# Designing a minibinder against a MarR family regulator

The target is a MarR family winged helix-turn-helix transcriptional regulator from Gammaproteobacteria.

Target sequence: MNVSSVDNNEELIIQQLLTRPGFMMRRGFHEVRNYFETACSETGLTAQQYDVLYVLSFVPHMLQTSIGHFLTLDKSTTALVIKKLETKGHIERKTLASDSRQRVVRLTAQGHEVLEQAADAAQGSQQVVKDILGDRDYRQLLKLLAKLVNALDYQRNLAADPWDED

Starting binder, the first template: PKESIKELKKLLKKLVKLQKGGSDGESKEEIFEALEQLRIELVIIAVDYEDDEDIREEASELIEEADKAQKEIWDKA

Computed backbone of the complex, before any changes:
């Protein structure tokens, strides 16, 4: 359909953005994150800070770079989040060797406590999303996102040459 | 799933031996990273087969052994 050129450029742009799954997923992520952070405001944790602590509750000693990859965070964001958690006393960092740039991270006892304080609010925030979508659509959303992520990750791995790694 | 655990157990034994033996050919960072990946795979197996008590228990035992090895590297760092 031809969109009128005068004074309709904004509507065309909006229509194009609304059909793009990357744009819509980013908007959805932003809204869910903001809801979570409001629900957990008493803990002082951002959503990214919570996610780091949550992963560490399953994998007690983890490379900083692996945390970033696991949570789909770039290197600078990962470093900033982990530094803020360390300053708050929720995690501890070490290097494994004197001249290594690799950092290993683990939860402190205080980190465990703040994660527990956030747990009820985090679960409640997730339940609100479930209530909005209904159980069937919630499960379907997760299934479709996993299908997309796994397919795109598989394509990226096929492009990688195992012989070009170390 | 039992073959996957068998292969992971073999790899874990190799990594623990390298970690304790003063890993001449590999850095402690490489051993730590391999232990981390192995632990993640075991957690996935334990979740995927939670209804199989034998698989879940064996995966859990290997997870604890990997964590101990990583903790020893952490403590010495």
């Amino acid at each position: 359909m031809n969109v009128s050129s005068v004074d309709n450029n904004e509507e065309l742009i909006i229509q194009q953005l609304l059909t793009r799954p990357g744009f819509m997923m980013r908007r959805g992520f932003h809204e869910v994150r903001n809801y979570f952070e409001t629900a957990c405001s008493e803990t002082g944790l951002t959503a990214q800070q919570y996610d780091v602590l949550y992963v560490l509750s399953f994998v007690p000693h983890m490379l900083q770079t692996s945390i970033g990859h696991f949570l789909t965070l770039d290197k600078s964001t990962t470093a900033l989040v982990i530094k803020k958690l360390e300053t708050k006393g929720h995690i501890e960092r070490k290097t494994l060797a004197s001249d290594s740039r690799q950092r290993v991270v683990r939860l402190t006892a205080q980190g465990h406590e703040v994660l527990e304080q956030a747990a009820d609010a985090a679960q409640g925030s997730q339940q609100v999303v479930k209530d909005i979508l209904g159980d069937r659509d919630y499960r379907q959303l997760l299934k479709l996102l996993a299908k997309l992520v796994n397919a795109l990750d598989y394509q990226r791995n096929l492009a990688a040459d195992p012989w070009d790694e170390d | 799933p039992k073959e996957s655990i068998k292969e992971l157990k073999k790899l874990l034994k190799k990594l623990v031996k390298l970690q304790k033996g003063g890993s001449d050919g590999e850095s402690k960072e490489e051993i730590f990273e391999a232990l981390e990946q192995l632990r993640i795979e075991l957690v996935i197996i334990a979740v995927d087969y939670e209804d199989d008590e034998d698989i879940r228990e064996e995966a859990s035992e290997l997870i604890e052994e990997a964590d101990k090895a990583q903790k020893e590297i952490w403590d010495k760092a």

All structures and changes in binding here come from prediction, not measurement.

## Helices 2 and 3 of the binder

Q: The binder's Glu29 touches target Leu96 and Gln102, Glu36 hydrogen-bonds to target Ser66 and the Leu63 backbone, and Lys71 meets target His61. What happens with phenylalanine in place of Glu29, isoleucine in place of Glu36 and glutamate in place of Lys71?

A: Computed binding holds steady, so the template stays. Phe29 adds target Leu63 and Ala97, Glu71 forms a salt bridge with target Arg106, and Ile36 loses the hydrogen bonds. Gains and losses may cancel.

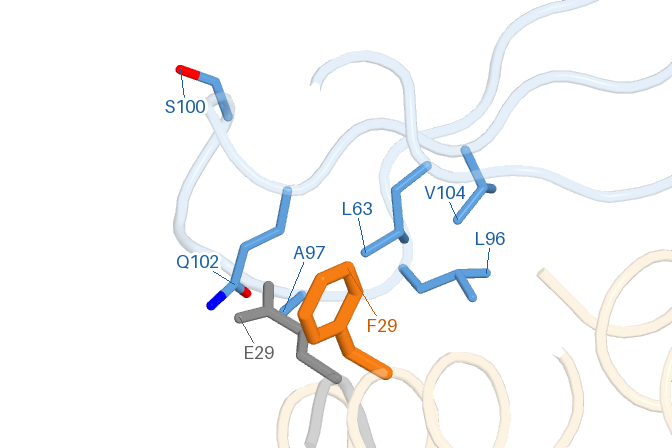
Phenylalanine in place of Glu29 near Leu63, Leu96 and Gln102, with the old side chain gray, the new orange and target residues blue. Throughout, dashed lines are the polar contacts of just the one model drawn; the text counts only contacts that most of the models share.

Q: Arg39, on helix 2, hydrogen-bonds to the target's Phe58 backbone and lies against Val59 and Pro60. How does isoleucine fare in its place?

A: The modelled interface improves greatly, and this mutant becomes the template. Ile39 keeps only target Val59, which the binder's Ile40 now also reaches. A compact hydrophobic side chain probably suits this nonpolar patch better than a long, charged one.

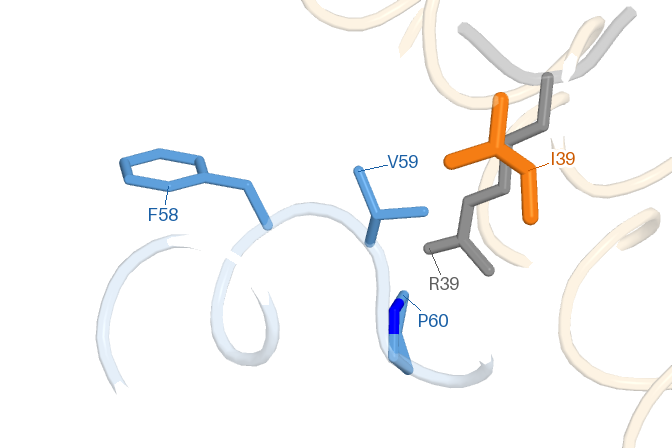
Isoleucine in place of Arg39, with target Phe58, Val59 and Pro60.

Q: Phe32 rests against target His61, Leu96 and Val104, while Asp75 grazes target Lys94 and Arg106. What follows from tryptophan in place of Phe32 and glutamate in place of Asp75?

A: The mutant is a far poorer predicted binder and is dropped. It cannot be placed reliably on the target. Tryptophan may be too bulky here, though Glu75 could share the blame.

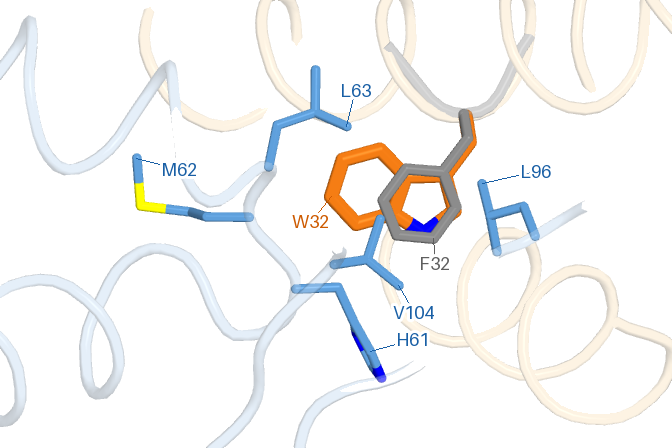
Tryptophan in place of Phe32, laid onto the template's pose near target His61, Leu96 and Val104.

Q: Glu33 touches target Leu63, and Ile39 target Val59. Trp74, on helix 3, spans target His61, Glu92 to Lys94 and Val104 to Arg106. What about isoleucine in place of Glu33, tyrosine in place of Ile39 and glutamine in place of Trp74?

A: Computed binding goes down sharply, so the template stands. Again no dependable binding position emerges. Losing tryptophan's broad ring is a plausible cause, but the mutations are not separated.

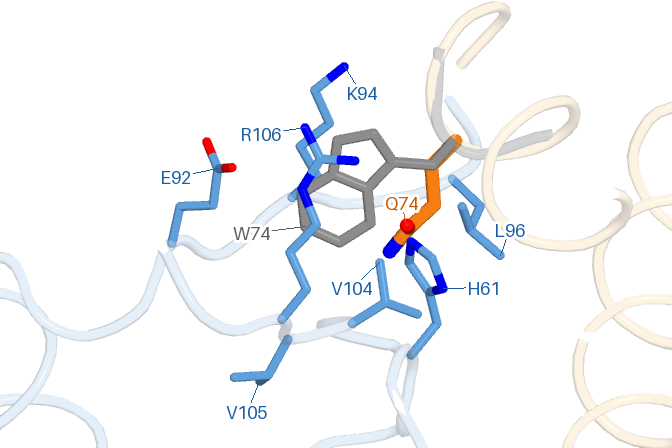
Glutamine in place of Trp74, laid onto the template's pose near target His61, Lys94 and Arg106.

Q: With Phe32 against target His61, Leu96 and Val104, and Ile39 against target Val59, how do histidine in place of Phe32 and phenylalanine in place of Ile39 do?

A: This mutant comes out far behind in the prediction and is discarded. His32 keeps the same neighbors and Phe39 adds target Pro60, but the binder's Asp67 loses target Pro60 and His61. Histidine may be too polar, or a ring at 39 may displace helix 3.

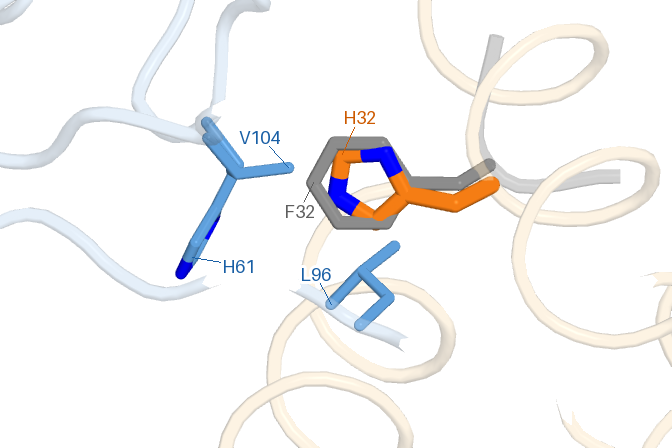
Histidine in place of Phe32, with target His61, Leu96 and Val104.

## The target's Lys94 to Gln102 stretch

Q: Glu33 touches target Leu63. Ala77, the binder's last residue, touches target Leu96 and makes a backbone hydrogen bond to Lys94. What comes of lysine in place of Glu33 and leucine in place of Ala77?

A: The mutant is predicted to bind better and becomes the template. Lys33 adds a hydrogen bond to target Gln102, Leu77 lies against target Lys94 and Leu96, and the binder's Glu29 gains hydrogen bonds to the target's Ala97 and Ser98 backbone. Either mutation may help secure this loop.

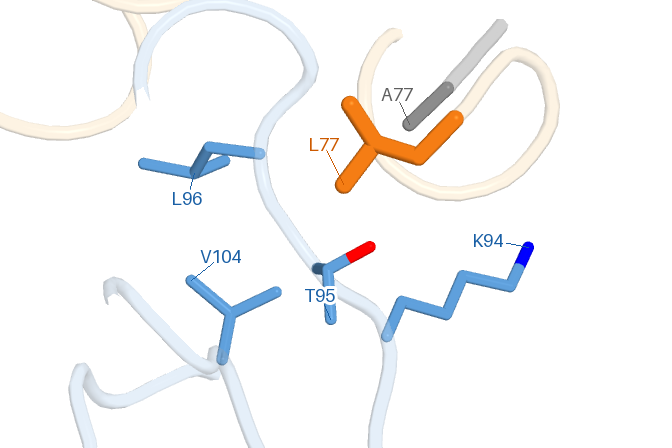
Leucine in place of Ala77, with target Lys94, Leu96 and Val104.

Q: Glu29 now hydrogen-bonds to target Ala97 and Ser98, while Asp67, on helix 3, touches target Pro60 and hydrogen-bonds to His61. What do leucine in place of Glu29 and glutamate in place of Asp67 do?

A: The modelled interface deteriorates, and neither is kept. Leu29 touches target Leu63, Leu96 and Gln102, but the hydrogen bonds at both positions vanish. Since Phe29 appeared in a neutral mutant, Glu67 may be the costlier change.

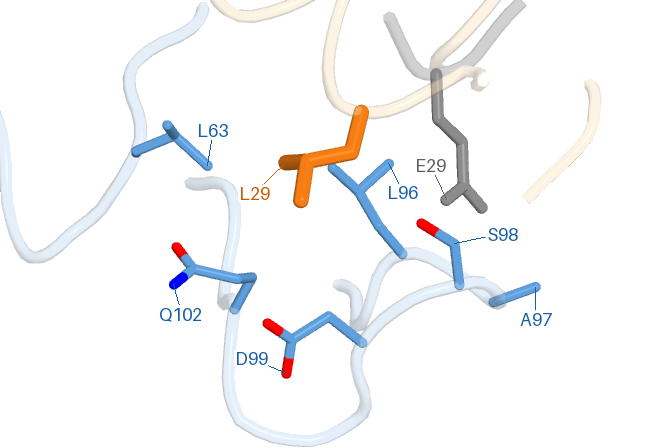
Leucine in place of Glu29, with target Leu96, Ala97, Ser98 and Gln102.

Q: Gly25 has no steady contact, Glu29 holds target Ala97 and Ser98, and Lys71 sits near the like-charged target Arg106. What results from glutamate in place of Gly25, aspartate in place of Glu29 and glutamine in place of Lys71?

A: Computed binding goes up, and all three mutations enter the template. Glu25 reaches target Ala97, Asp29 preserves the hydrogen bonds, and Gln71 hydrogen-bonds to target His61 and Arg106. Relieving charge repulsion or replacing a flexible glycine in a helix could help, but no mutation earns the credit alone.

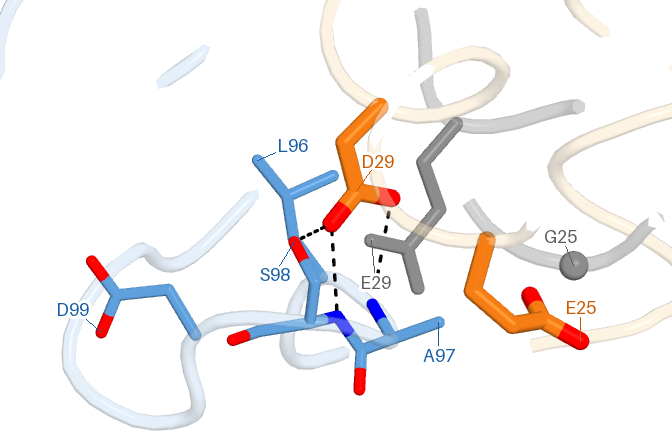
Aspartate in place of Glu29 and glutamate in place of Gly25, with target Leu96 to Asp99.

Q: Glu26 brushes target Ser98, Val43 meets target Phe58, and Leu77 covers target Lys94, Leu96 and Ala97. How do methionine in place of Glu26, serine in place of Val43 and phenylalanine in place of Leu77 fare?

A: The result is a poorer predicted binder, which is set aside. Met26 finds no lasting partner, Phe77 adds target Val104, and Ser43 trades nonpolar contact with target Phe58 for a hydrogen bond to its backbone. That trade may be costly, as may the lost contact between the binder's Glu25 and target Ala97.

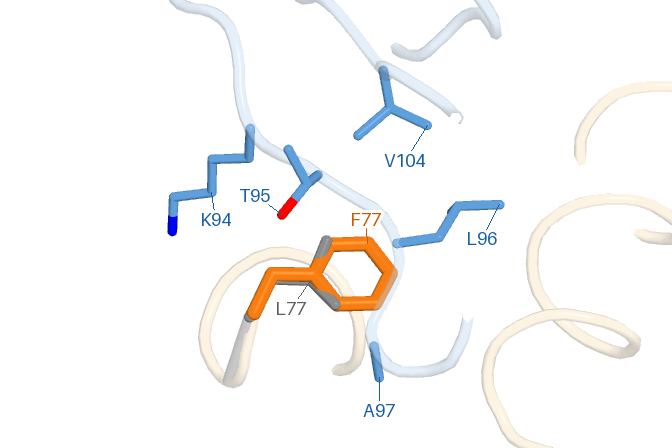
Phenylalanine in place of Leu77, with target Lys94, Leu96, Ala97 and Val104.

## Around the target's Ser66 and His61

Q: Glu26 skims target Ser98, Ala34 has no steady contact, and Glu36 hydrogen-bonds to target Leu63 and Ser66. What about tyrosine in place of Glu26, methionine in place of Ala34 and methionine in place of Glu36?

A: Predicted binding is about the same, and the template stays. Tyr26 and Met34 make no steady contact. Met36 lies along target Met62, Leu63 and Ser66, perhaps making up for the lost hydrogen bonds.

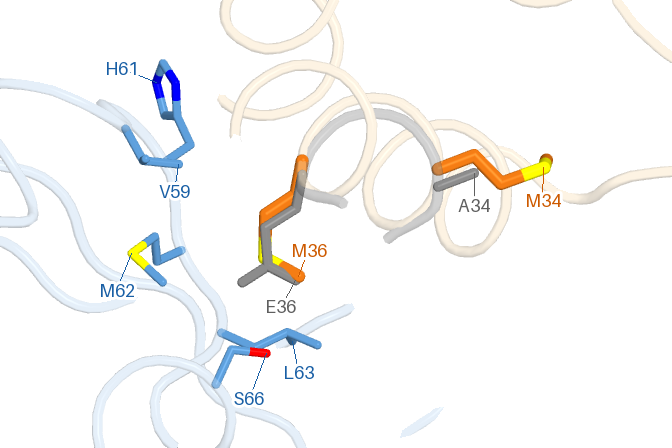
Methionine in place of both Glu36 and Ala34, with target Met62, Leu63 and Ser66.

Q: Gln37 lightly touches target Ser66 and Trp163, and Glu41 just reaches that tryptophan. What happens with isoleucine in place of Gln37 and arginine in place of Glu41?

A: The mutant comes out level in the prediction and is not adopted. Neither new side chain engages the target steadily, suggesting both positions are peripheral.

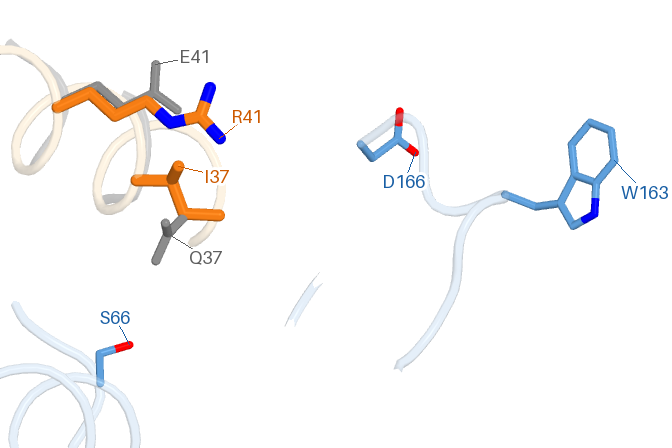
Arginine in place of Glu41 and isoleucine in place of Gln37, with target Ser66, Trp163 and Asp166.

Q: Glu41 grazes target Trp163, and Gln71 hydrogen-bonds to target His61 and Arg106. What follows from arginine in place of Glu41 and lysine in place of Gln71?

A: Computed binding hardly moves, leaving the template unchanged. Arg41 stays clear of the target, and Lys71 only brushes its partners. The binder's Gln70 gains a hydrogen bond to the target's His61 backbone, which may compensate. Gln71 thus seems dispensable.

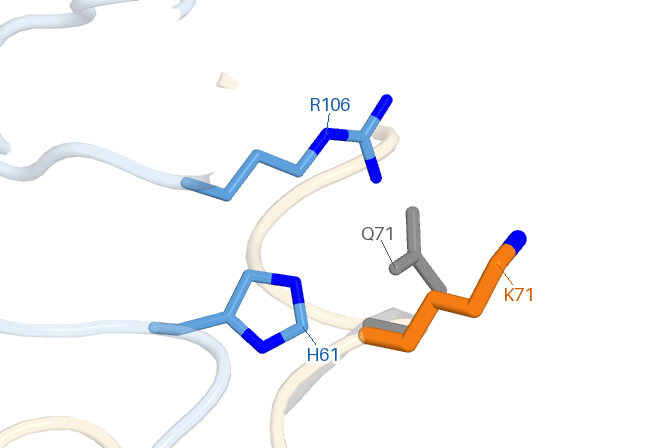
Lysine in place of Gln71, with target His61 and Arg106.

Q: Gln70, on helix 3, leans against target His61. How does methionine do in its place?

A: The modelled interface is essentially unchanged, so glutamine stays. Met70 makes the same contact, suggesting that reach matters more here than polarity.

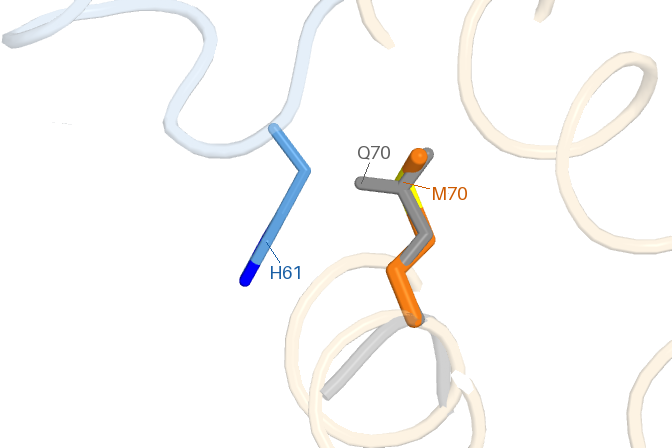
Methionine in place of Gln70, with target His61.

Q: Lys33 touches target Leu63 and Leu96 and hydrogen-bonds to Gln102, while Asp67 hydrogen-bonds to target His61. What do arginine in place of Lys33 and glutamate in place of Asp67 bring?

A: This mutant is predicted to bind worse and is dropped. Arg33 retains only target Leu63, and Glu67 only target Pro60. Both mutations conserve charge, so length and shape probably matter. Both Glu67 mutants lose the His61 bond, though this mutation is never tested alone.

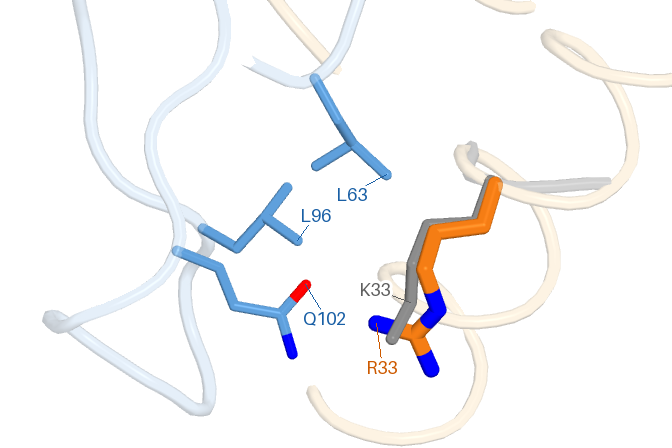
Arginine in place of Lys33, with target Leu63, Leu96 and Gln102.

Q: Glu36 touches target Met62 and hydrogen-bonds to Ser66 and the Leu63 backbone. What does leucine do in its place?

A: Computed binding goes down, and the template is retained. Leu36 touches target Met62 and Leu63 but cannot replace the hydrogen bonds. Isoleucine and methionine also lose them, yet appear in neutral mutants, so shape or accompanying mutations may offset the loss there.

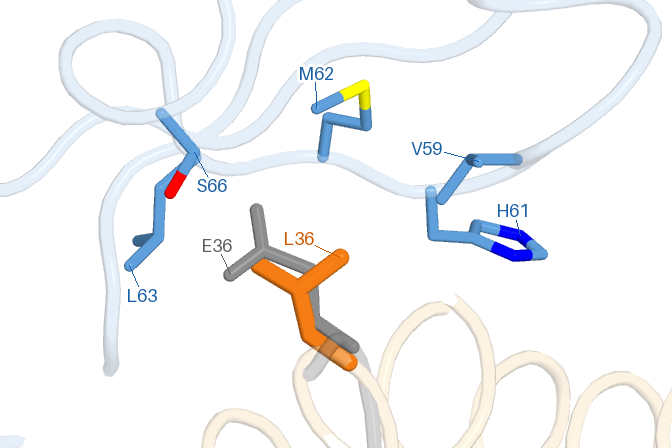
Leucine in place of Glu36, with target Met62, Leu63 and Ser66.

## What the target wants from a binder

The best design carries Glu25, Asp29, Lys33, Ile39, Gln71 and Leu77, and is predicted to bind far better than the starting binder.

Final sequence: PKESIKELKKLLKKLVKLQKGGSDEESKDEIFKALEQLIIELVIIAVDYEDDEDIREEASELIEEADKAQQEIWDKL

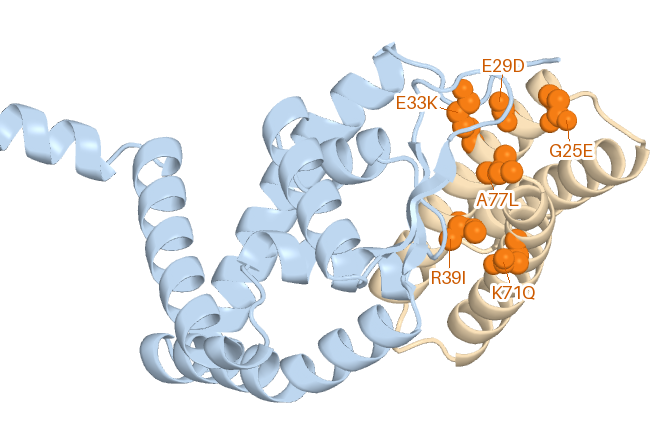
The final complex, with the target pale blue, the binder pale orange and side chains differing from the start as orange spheres.

Most clearly, the predictions favor a compact hydrophobic residue at binder position 39, against target Val59. With less certainty, they favor Val43 beside target Phe58, Phe32 and Trp74 against target His61 and Val104, and Leu77 over target Lys94 and Leu96.

Around these, they favor well-fitted polar side chains: Asp29 for the target's Ala97 and Ser98, Lys33 for Gln102, Glu36 for Leu63 and Ser66, and Asp67 for His61. Binder positions 34, 37, 41, 70 and 71 appear tolerant.

The predictions argue against arginine at 39 and leucine at 36. Rings at 39, replacements for Phe32 or Trp74, and glutamate at 67 also look risky, though these appear only alongside other mutations.